The target was a NinX family phage protein from Providencia.

Target sequence (possibly one domain of the protein): MMITVRARELRGKALDWAVIEANGESHREDAYRKHYSEQWEHCGELLEKYCIELSIYEDFYSATRVSTSPRDDSDYPIGHGSNYREAICRFVVLYQLGEEVQIPASLQES

Starting nanobody (VHH), numbered sequentially along the chain: QVQLVESGGGLVQAEGSLRLSCLVSGDLTPYSVLGWYRQAPGKQREFVARITNKGTTKYADSVRGRFTISKDNSKKTLYLQMGSLQPEDTAVYYCRLDYYYPYWGQGTQVTVSS

This is the structural model for those sequences.
Amino acid sequence: MMITVRARELRGKALDWAVIEANGESHREDAYRKHYSEQWEHCGELLEKYCIELSIYEDFYSATRVSTSPRDDSDYPIGHGSNYREAICRFVVLYQLGEEVQIPASLQES
Amino acid sequence: QVQLVESGGGLVQAEGSLRLSCLVSGDLTPYSVLGWYRQAPGKQREFVARITNKGTTKYADSVRGRFTISKDNSKKTLYLQMGSLQPEDTAVYYCRLDYYYPYWGQGTQVTVSS
Repeated sequence: MMITVRARELRGKALDWAVIEANGESHREDAYRKHYSEQWEHCGELLEKYCIELSIYEDFYSATRVSTSPRDDSDYPIGHGSNYREAICRFVVLYQLGEEVQIPASLQES
Repeated sequence: QVQLVESGGGLVQAEGSLRLSCLVSGDLTPYSVLGWYRQAPGKQREFVARITNKGTTKYADSVRGRFTISKDNSKKTLYLQMGSLQPEDTAVYYCRLDYYYPYWGQGTQVTVSS
């Protein structure tokens, strides 16, 4: 059973699941071994793939895509989190899937 | 449904001062960051200053010491006090809100004559 949640509210396993979907990996046999929000080994590959710029503030982190071309005037979504990995993962989900995403109900922690 | 409206631009002589305002409509979050950017003719838009929800500021090197960013949460207004203005400060100044998407105002022209 799938439920709709806001990307900016995703955390933990639900966030990792959504990143796997957003990154186009749901068809891979080993996709769900990745813990994007918890391990830099997994999360770090997203930085280069999506050209992510990171910012740190007093009590939160942000992640967004930077333009790689002078003629690219696009605005990109901004992921926010309590650490860099959470911000990166939320950015990827926002960028690829949008503000509202479908996740298995079993992943929503009460 | 977030709207940003800049005002306070105009023509000023070198070494003069201006105060820009940006009225912010819409809901803000603890992650919201307000800032000013500017774009001179034929140049890329550049960062000027930003202020966090808790009031921590950052400035571009080119304006540090001359410009002061501030906000009034009760009026939902962002300010940029610009002093010791020089001709190279001539640009359209944009208010920006970093929400989970960036929002931009329409811009206000600042022209500094020599």

All structures and binding outcomes described here came from computation, and none was measured.

## Trial 1: Y31L and P102V

Together, Y31L in CDR1 and P102V in CDR3 seemed to enhance predicted affinity over the starting design. L31 retained the tyrosine's contacts with target F60 and H80. P102 had rested against target D75 and I78, whereas V102 met T64 and I78 and formed a backbone-to-backbone hydrogen bond with Y76, plausibly using the amide hydrogen that proline lacks.

The binder also shifted on the target. Its R96 gained a salt bridge to target E53, its Y100 backbone a hydrogen bond to R8, and its Y101 a hydrogen bond to E99, while framework W104 lost its hydrogen bond to D75. Neither edit could be credited separately. This variant became the reference for further edits.

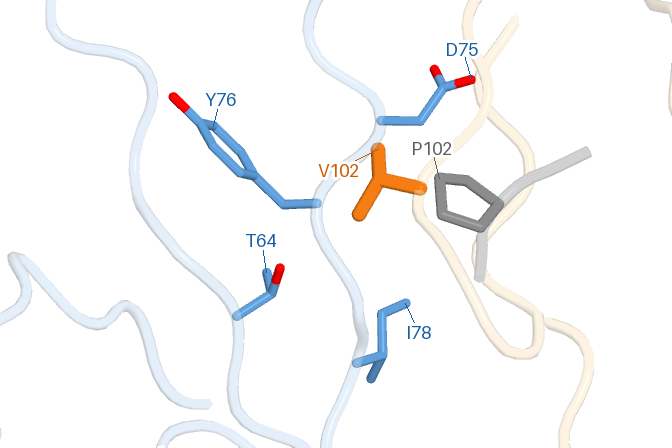
P102V with target T64, D75, Y76 and I78, showing the old side chain in gray, the new one in orange and target residues in blue. Here and below, any dashes link polar atoms that lie close in one sampled model; the text counts only contacts that most of the models share.

## Trial 2: Y100R

In simulations of the complex, the CDR3 variant Y100R bound about as favorably as the reference. Like tyrosine, arginine lay against target R8 and hydrogen-bonded through its backbone to R8 and I78. It added a salt bridge to target E99 but brought positive charge close to R8, and these effects may have cancelled. The edit was not kept.

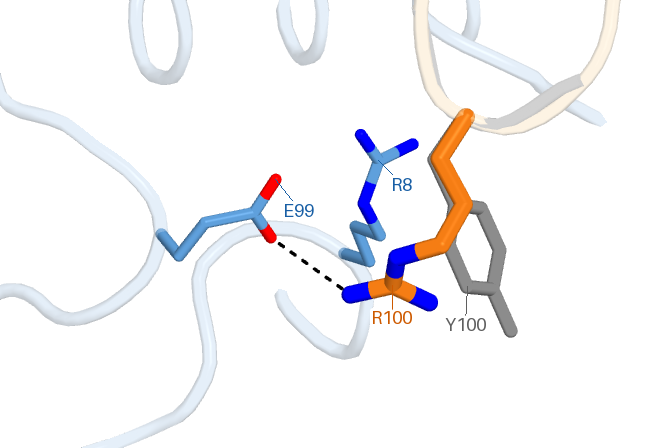
Y100R with target R8 and E99.

## Trial 3: Y100F

Y100F made little difference to predicted binding. Phenylalanine preserved the contact with target R8 and the backbone hydrogen bonds to R8 and I78, while binder W104 gained a contact with target P70. The hydroxyl thus appeared dispensable. Together with Y100R, this suggested that position 100 contributed largely through its backbone. Y100 was retained.

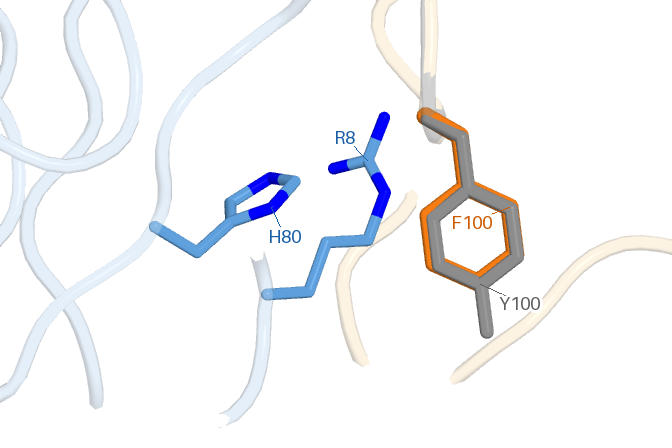
Y100F with target R8 and H80.

## Trial 4: P30I and D98S

Under P30I and D98S, the interface was predicted to become weaker. In CDR1, P30 had only grazed target F60, and I30 made similarly faint contact with D59 and F60. In CDR3, D98 had rested against target I78, which the shorter serine scarcely reached. Binder K54 and V102 also lost contact with target E58 and T64, respectively. Looser packing may have been responsible, but the edits were not separated, and both were discarded.

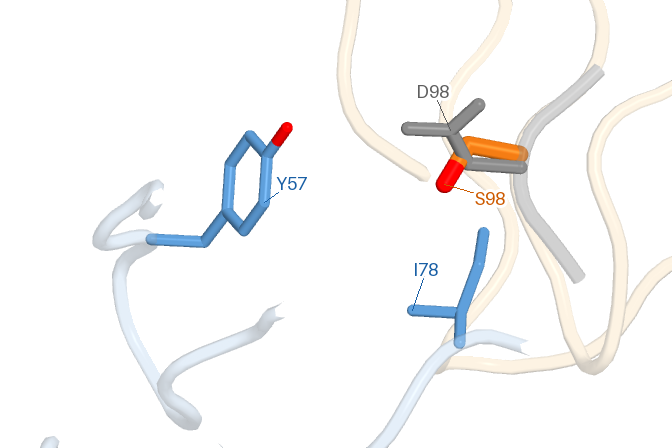
D98S with target Y57 and I78.

## Trial 5: P30S

P30S seemed to enhance affinity in the prediction. Serine, like proline, only brushed target F60, so the contacts did not explain the gain. Removing the proline ring may have let CDR1 settle more easily. The variant became the reference, now carrying P30S, Y31L and P102V.

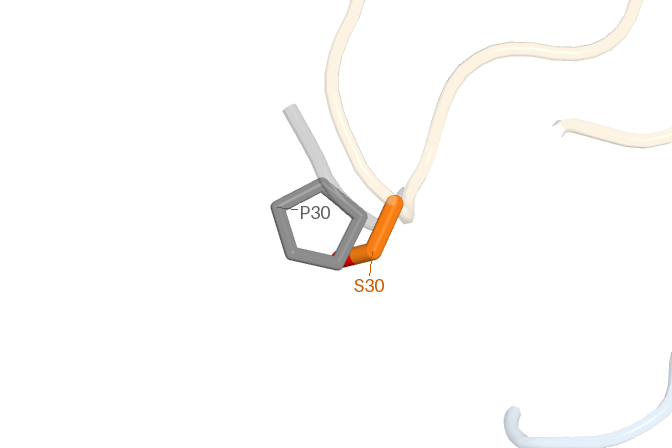
P30S, with no target residue close enough to be drawn.

## Trial 6: R96Q and D98M

In simulations, the variant with the CDR3 edits R96Q and D98M bound far less favorably than the reference. Neutral Q96 lost the arginine's salt bridge to target E53 and found no lasting partner. M98 lay against target I78, as aspartate had, while binder T52 in CDR2 lost contact with target Y57. The missing salt bridge was a plausible cause, although D98M could also have contributed. Neither edit was kept.

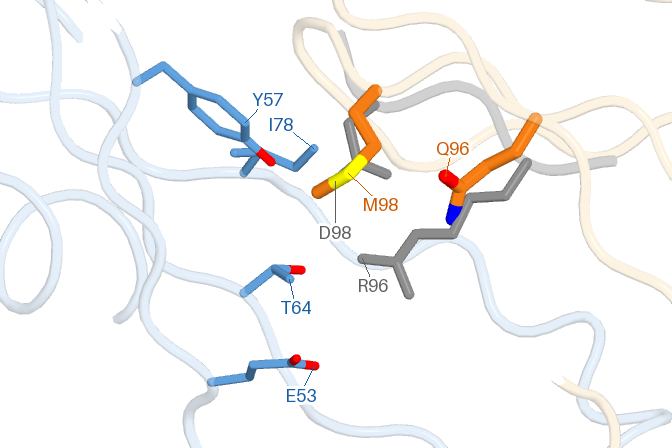
R96Q and D98M with target E53, Y57, T64 and I78.

## Trial 7: Y99D

Y99D in CDR3 was predicted to improve binding. Both tyrosine and aspartate hydrogen-bonded to target H80 through the backbone, so the contacts gave no explanation. The ring was evidently unnecessary, and a small charged side chain may have better suited a position with no side-chain partner on the target. Y99D joined the three earlier edits in the reference.

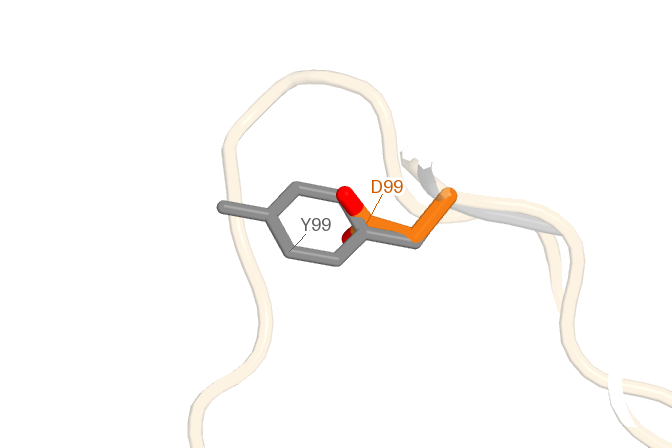
Y99D, with no target residue close enough to be drawn.

## Trial 8: V102M

Under V102M, the modelled interface became neither clearly stronger nor weaker. Methionine kept valine's contacts with target T64 and I78 and the backbone hydrogen bond to Y76, and additionally packed against S67 and Y76. Binder W104 also gained packing and a hydrogen bond with target S67. The site accommodated a longer nonpolar side chain, but the extra contacts brought no evident benefit, and V102 stayed.

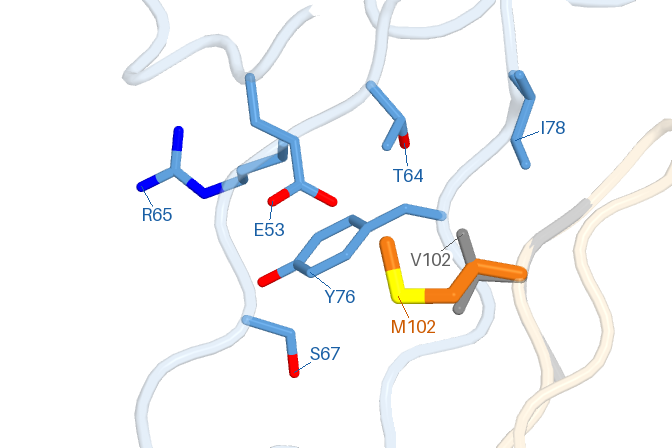
V102M with target E53, T64, R65, S67, Y76 and I78.

## Trial 9: R96H

R96H seemed to diminish predicted affinity. Histidine, shorter than arginine and mostly uncharged at neutral pH, lost the salt bridge to target E53 and held no persistent contact with the target. Binder T52 again came away from target Y57. This single edit supported the inference that arginine's reach and charge mattered here, and R96 was retained.

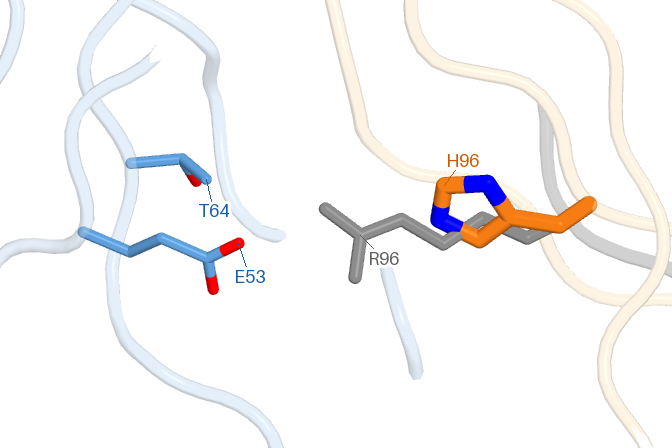
R96H with target E53 and T64.

## Trial 10: R96Y and Y100D

In simulations, the variant combining R96Y and Y100D bound far less favorably than the reference. No reliable arrangement of the complex emerged, so new contacts could not be assigned. The edits removed the charge that had paired with target E53 and the ring that had lain against target R8. The decline was consistent with the earlier replacements of R96, but the share due to Y100D remained unknown. Both edits were dropped.

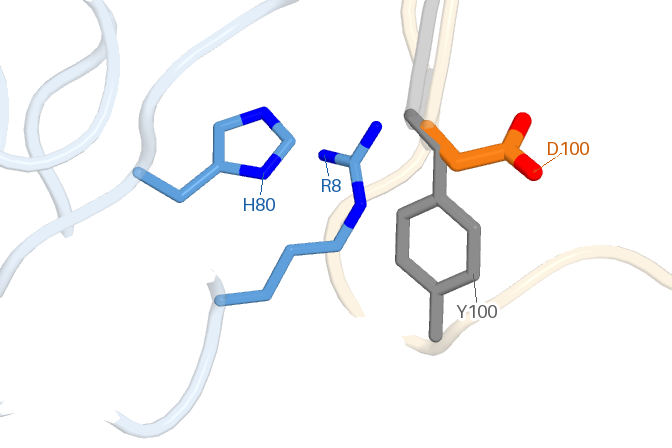
Y100D with target R8 and H80.

## Trial 11: L31N

L31N was predicted to impair binding. Leucine had touched both F60 and H80 of the target, whereas asparagine kept only F60. A smaller, polar side chain presumably covered these two rings less effectively. The reference kept L31.

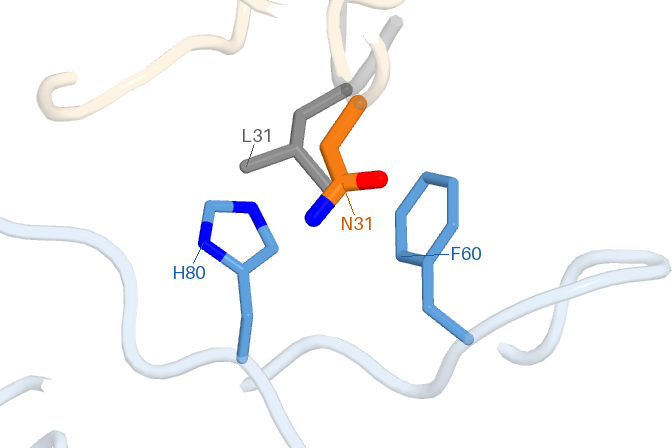
L31N with target F60 and H80.

## Trial 12: D98L

Under D98L, the interface was predicted to become much weaker. Leucine still lay against target I78, seemingly a suitable nonpolar partner, but the salt bridge between binder R96 and target E53 disappeared. Aspartate may have helped position the nearby arginine or maintain the shape of CDR3. Such a role would also fit the declines with serine and methionine here, although each of those came with another edit. D98 was retained.

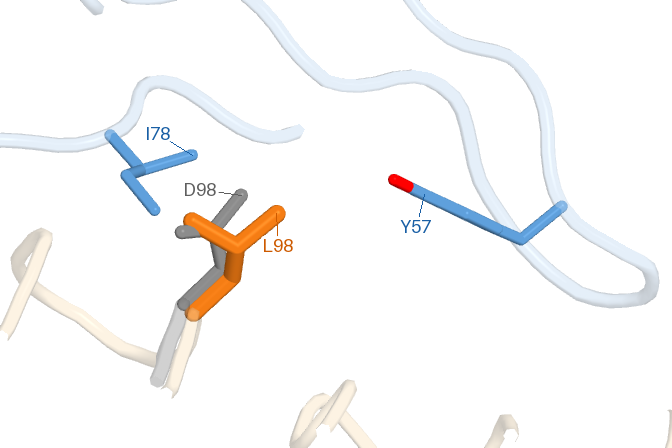
D98L with target Y57 and I78.

## Trial 13: V33Y

V33Y in CDR1 seemed to diminish predicted affinity sharply. Valine had rested against target Y57, and tyrosine kept that contact while also reaching F60. No lost contact accounted for the decline, but the bulky ring may have crowded a site that fitted valine closely. The edit was discarded.

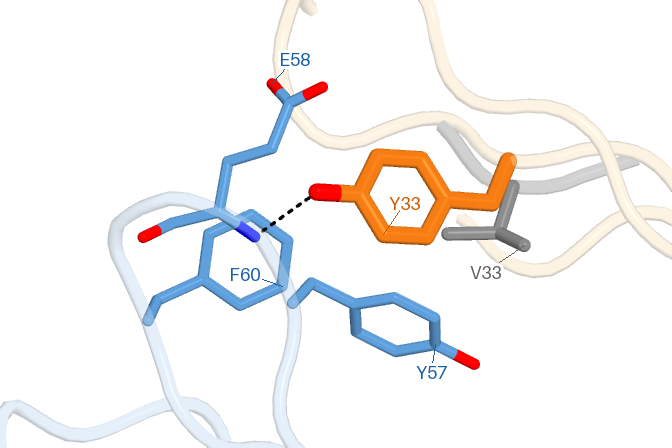
V33Y with target Y57, E58 and F60.

## Trial 14: V102E

In simulations, the V102E variant bound far less favorably than the reference. Glutamate preserved the backbone hydrogen bond to target Y76 and the contact with I78, but lost T64. Since valine and methionine had performed alike, the likely difficulty was a negative charge placed beside nonpolar I78 without a compensating salt bridge. V102 was retained.

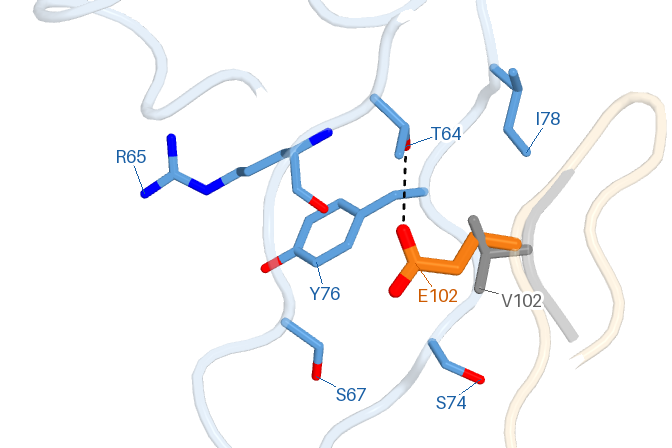
V102E with target T64, R65, S67, S74, Y76 and I78.

## Trial 15: L31F

L31F was predicted to impair binding severely. Leucine had fitted against target F60 and H80, but the phenylalanine variant gave no dependable model of the complex from which to read contacts. A rigid ring may have fitted less well, although the starting Y31 had reached both residues in a somewhat different pose, so bulk alone was an incomplete explanation. L31 stayed.

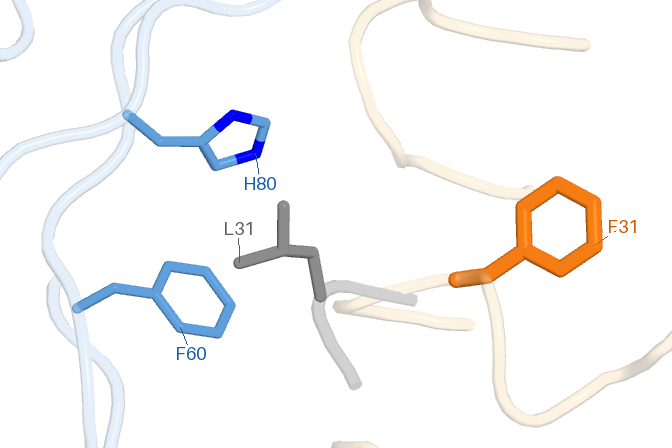
L31F laid onto the pose of the reference, with target F60 and H80.

## Trial 16: V33M

Under V33M, the modelled interface became weaker. Methionine contacted target Y57 as valine had, but binder R50 in CDR2 lost its own contact with that ring. As with V33Y, a larger side chain may have disturbed the close fit around Y57. The edit was not kept.

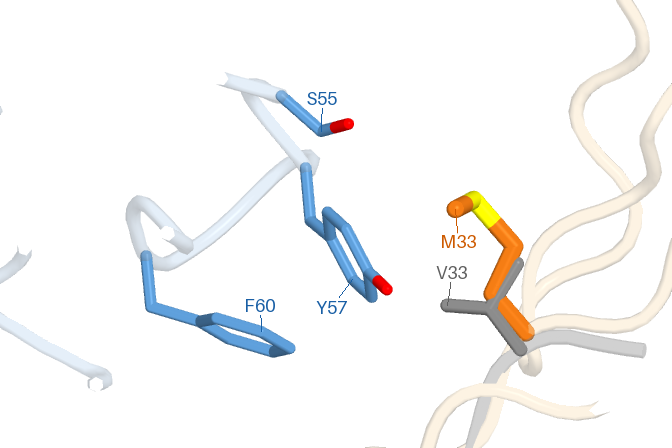
V33M with target S55, Y57 and F60.

## Trial 17: S30K

S30K seemed to leave predicted affinity intact. Serine had been in marginal contact with target F60, and lysine made no sustained contact at all. The similar performance of such different side chains fitted the idea that the earlier gain came from removing proline. The reference kept S30.

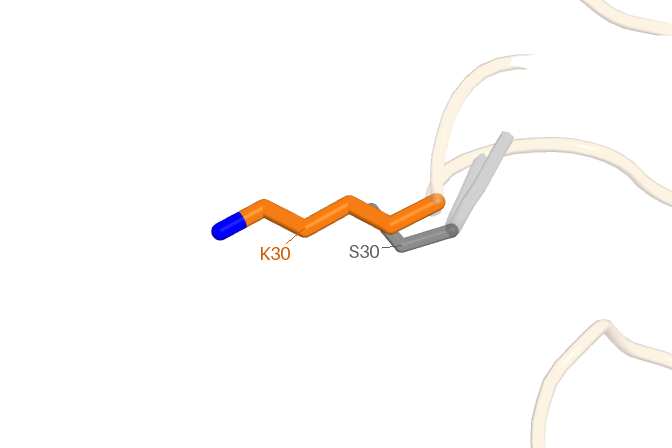
S30K, with no target residue close enough to be drawn.

## Trial 18: V33L and T52D

In simulations, the variant with V33L and T52D bound far less favorably than the reference. L33 stayed against target Y57, but D52 lost the threonine's contact with that ring, and binder R50 also disengaged from it. A new salt bridge between binder K54 and target E58 did not compensate. Either the larger residue at 33 or the charge at 52 could have disrupted the packing around Y57. Both edits were discarded.

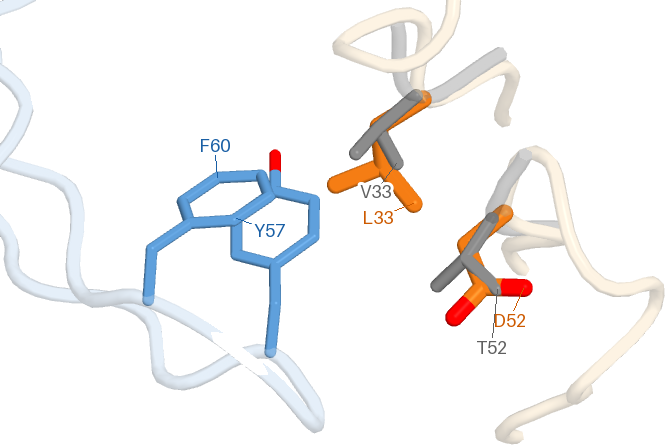
V33L and T52D with target Y57 and F60.

## Trial 19: Y101R

Y101R in CDR3 was predicted to impair binding. Tyrosine had lain against target D75, Y76, P77 and E99 and hydrogen-bonded to E99. Arginine kept the contacts with D75, Y76 and P77, adding a salt bridge to D75 and a hydrogen bond to its backbone, but lost E99. The new charge pair apparently did not make up for the ring and its hydrogen bond, and Y101 was retained.

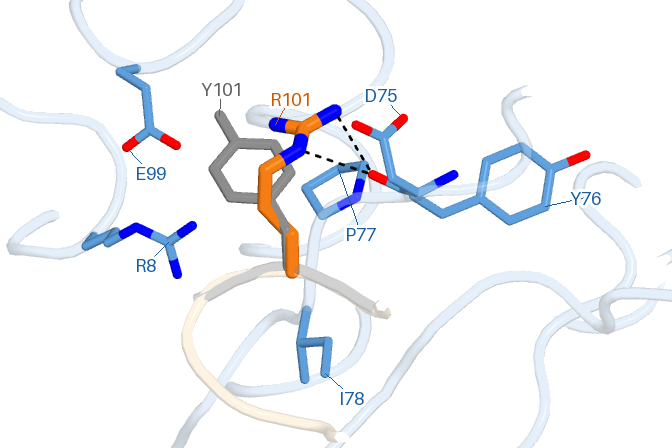
Y101R with target R8, D75, Y76, P77, I78 and E99.

## Final design and the target's preferences

The best design was that of trial 7, carrying P30S, Y31L, Y99D and P102V. It was predicted to bind far more favorably than the starting nanobody, with a confidently modelled interface.

Final sequence: QVQLVESGGGLVQAEGSLRLSCLVSGDLTSLSVLGWYRQAPGKQREFVARITNKGTTKYADSVRGRFTISKDNSKKTLYLQMGSLQPEDTAVYYCRLDDYYVYWGQGTQVTVSS

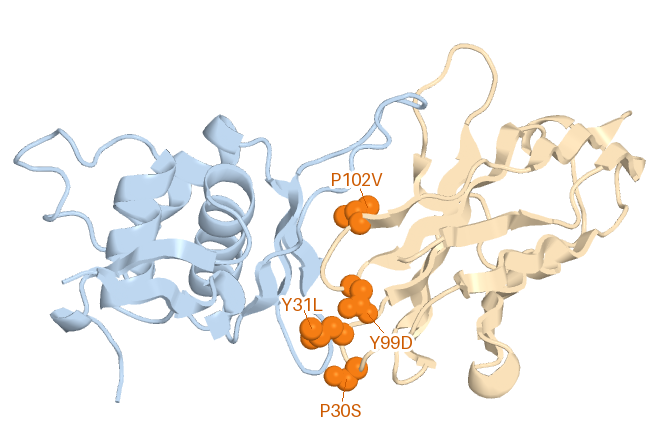
The whole final complex, with the target in pale blue, the binder in pale orange and the side chains that differ from the start as orange spheres.

In CDR3, the predictions favored a backbone able to hydrogen-bond from binder positions 99, 100 and 102 to target H80, I78 and Y76, respectively. They favored arginine at 96 to pair with target E53, aspartate at 98 and 99, tyrosine at 101 to reach target E99, and a nonpolar valine or methionine at 102 against target T64 and I78. Position 100 accepted tyrosine, phenylalanine or arginine.

In CDR1, they favored serine or lysine at 30, leucine at 31 against target F60 and H80, and compact valine at 33 against target Y57, which binder R50 and T52 also contacted. Other contacts in the final model were not probed by edits: binder K54 with target D59, T56 with E58, Y103 with D75, framework Q39 and R45 with P70, and R45 with D73.

The predictions argued against replacing R96, enlarging V33, or introducing asparagine or phenylalanine at 31, leucine at 98, arginine at 101 or glutamate at 102. Overall, they favored preserving the salt bridge to target E53 and the close fit around its Y57, F60 and I78 over adding bulk or new charge pairs.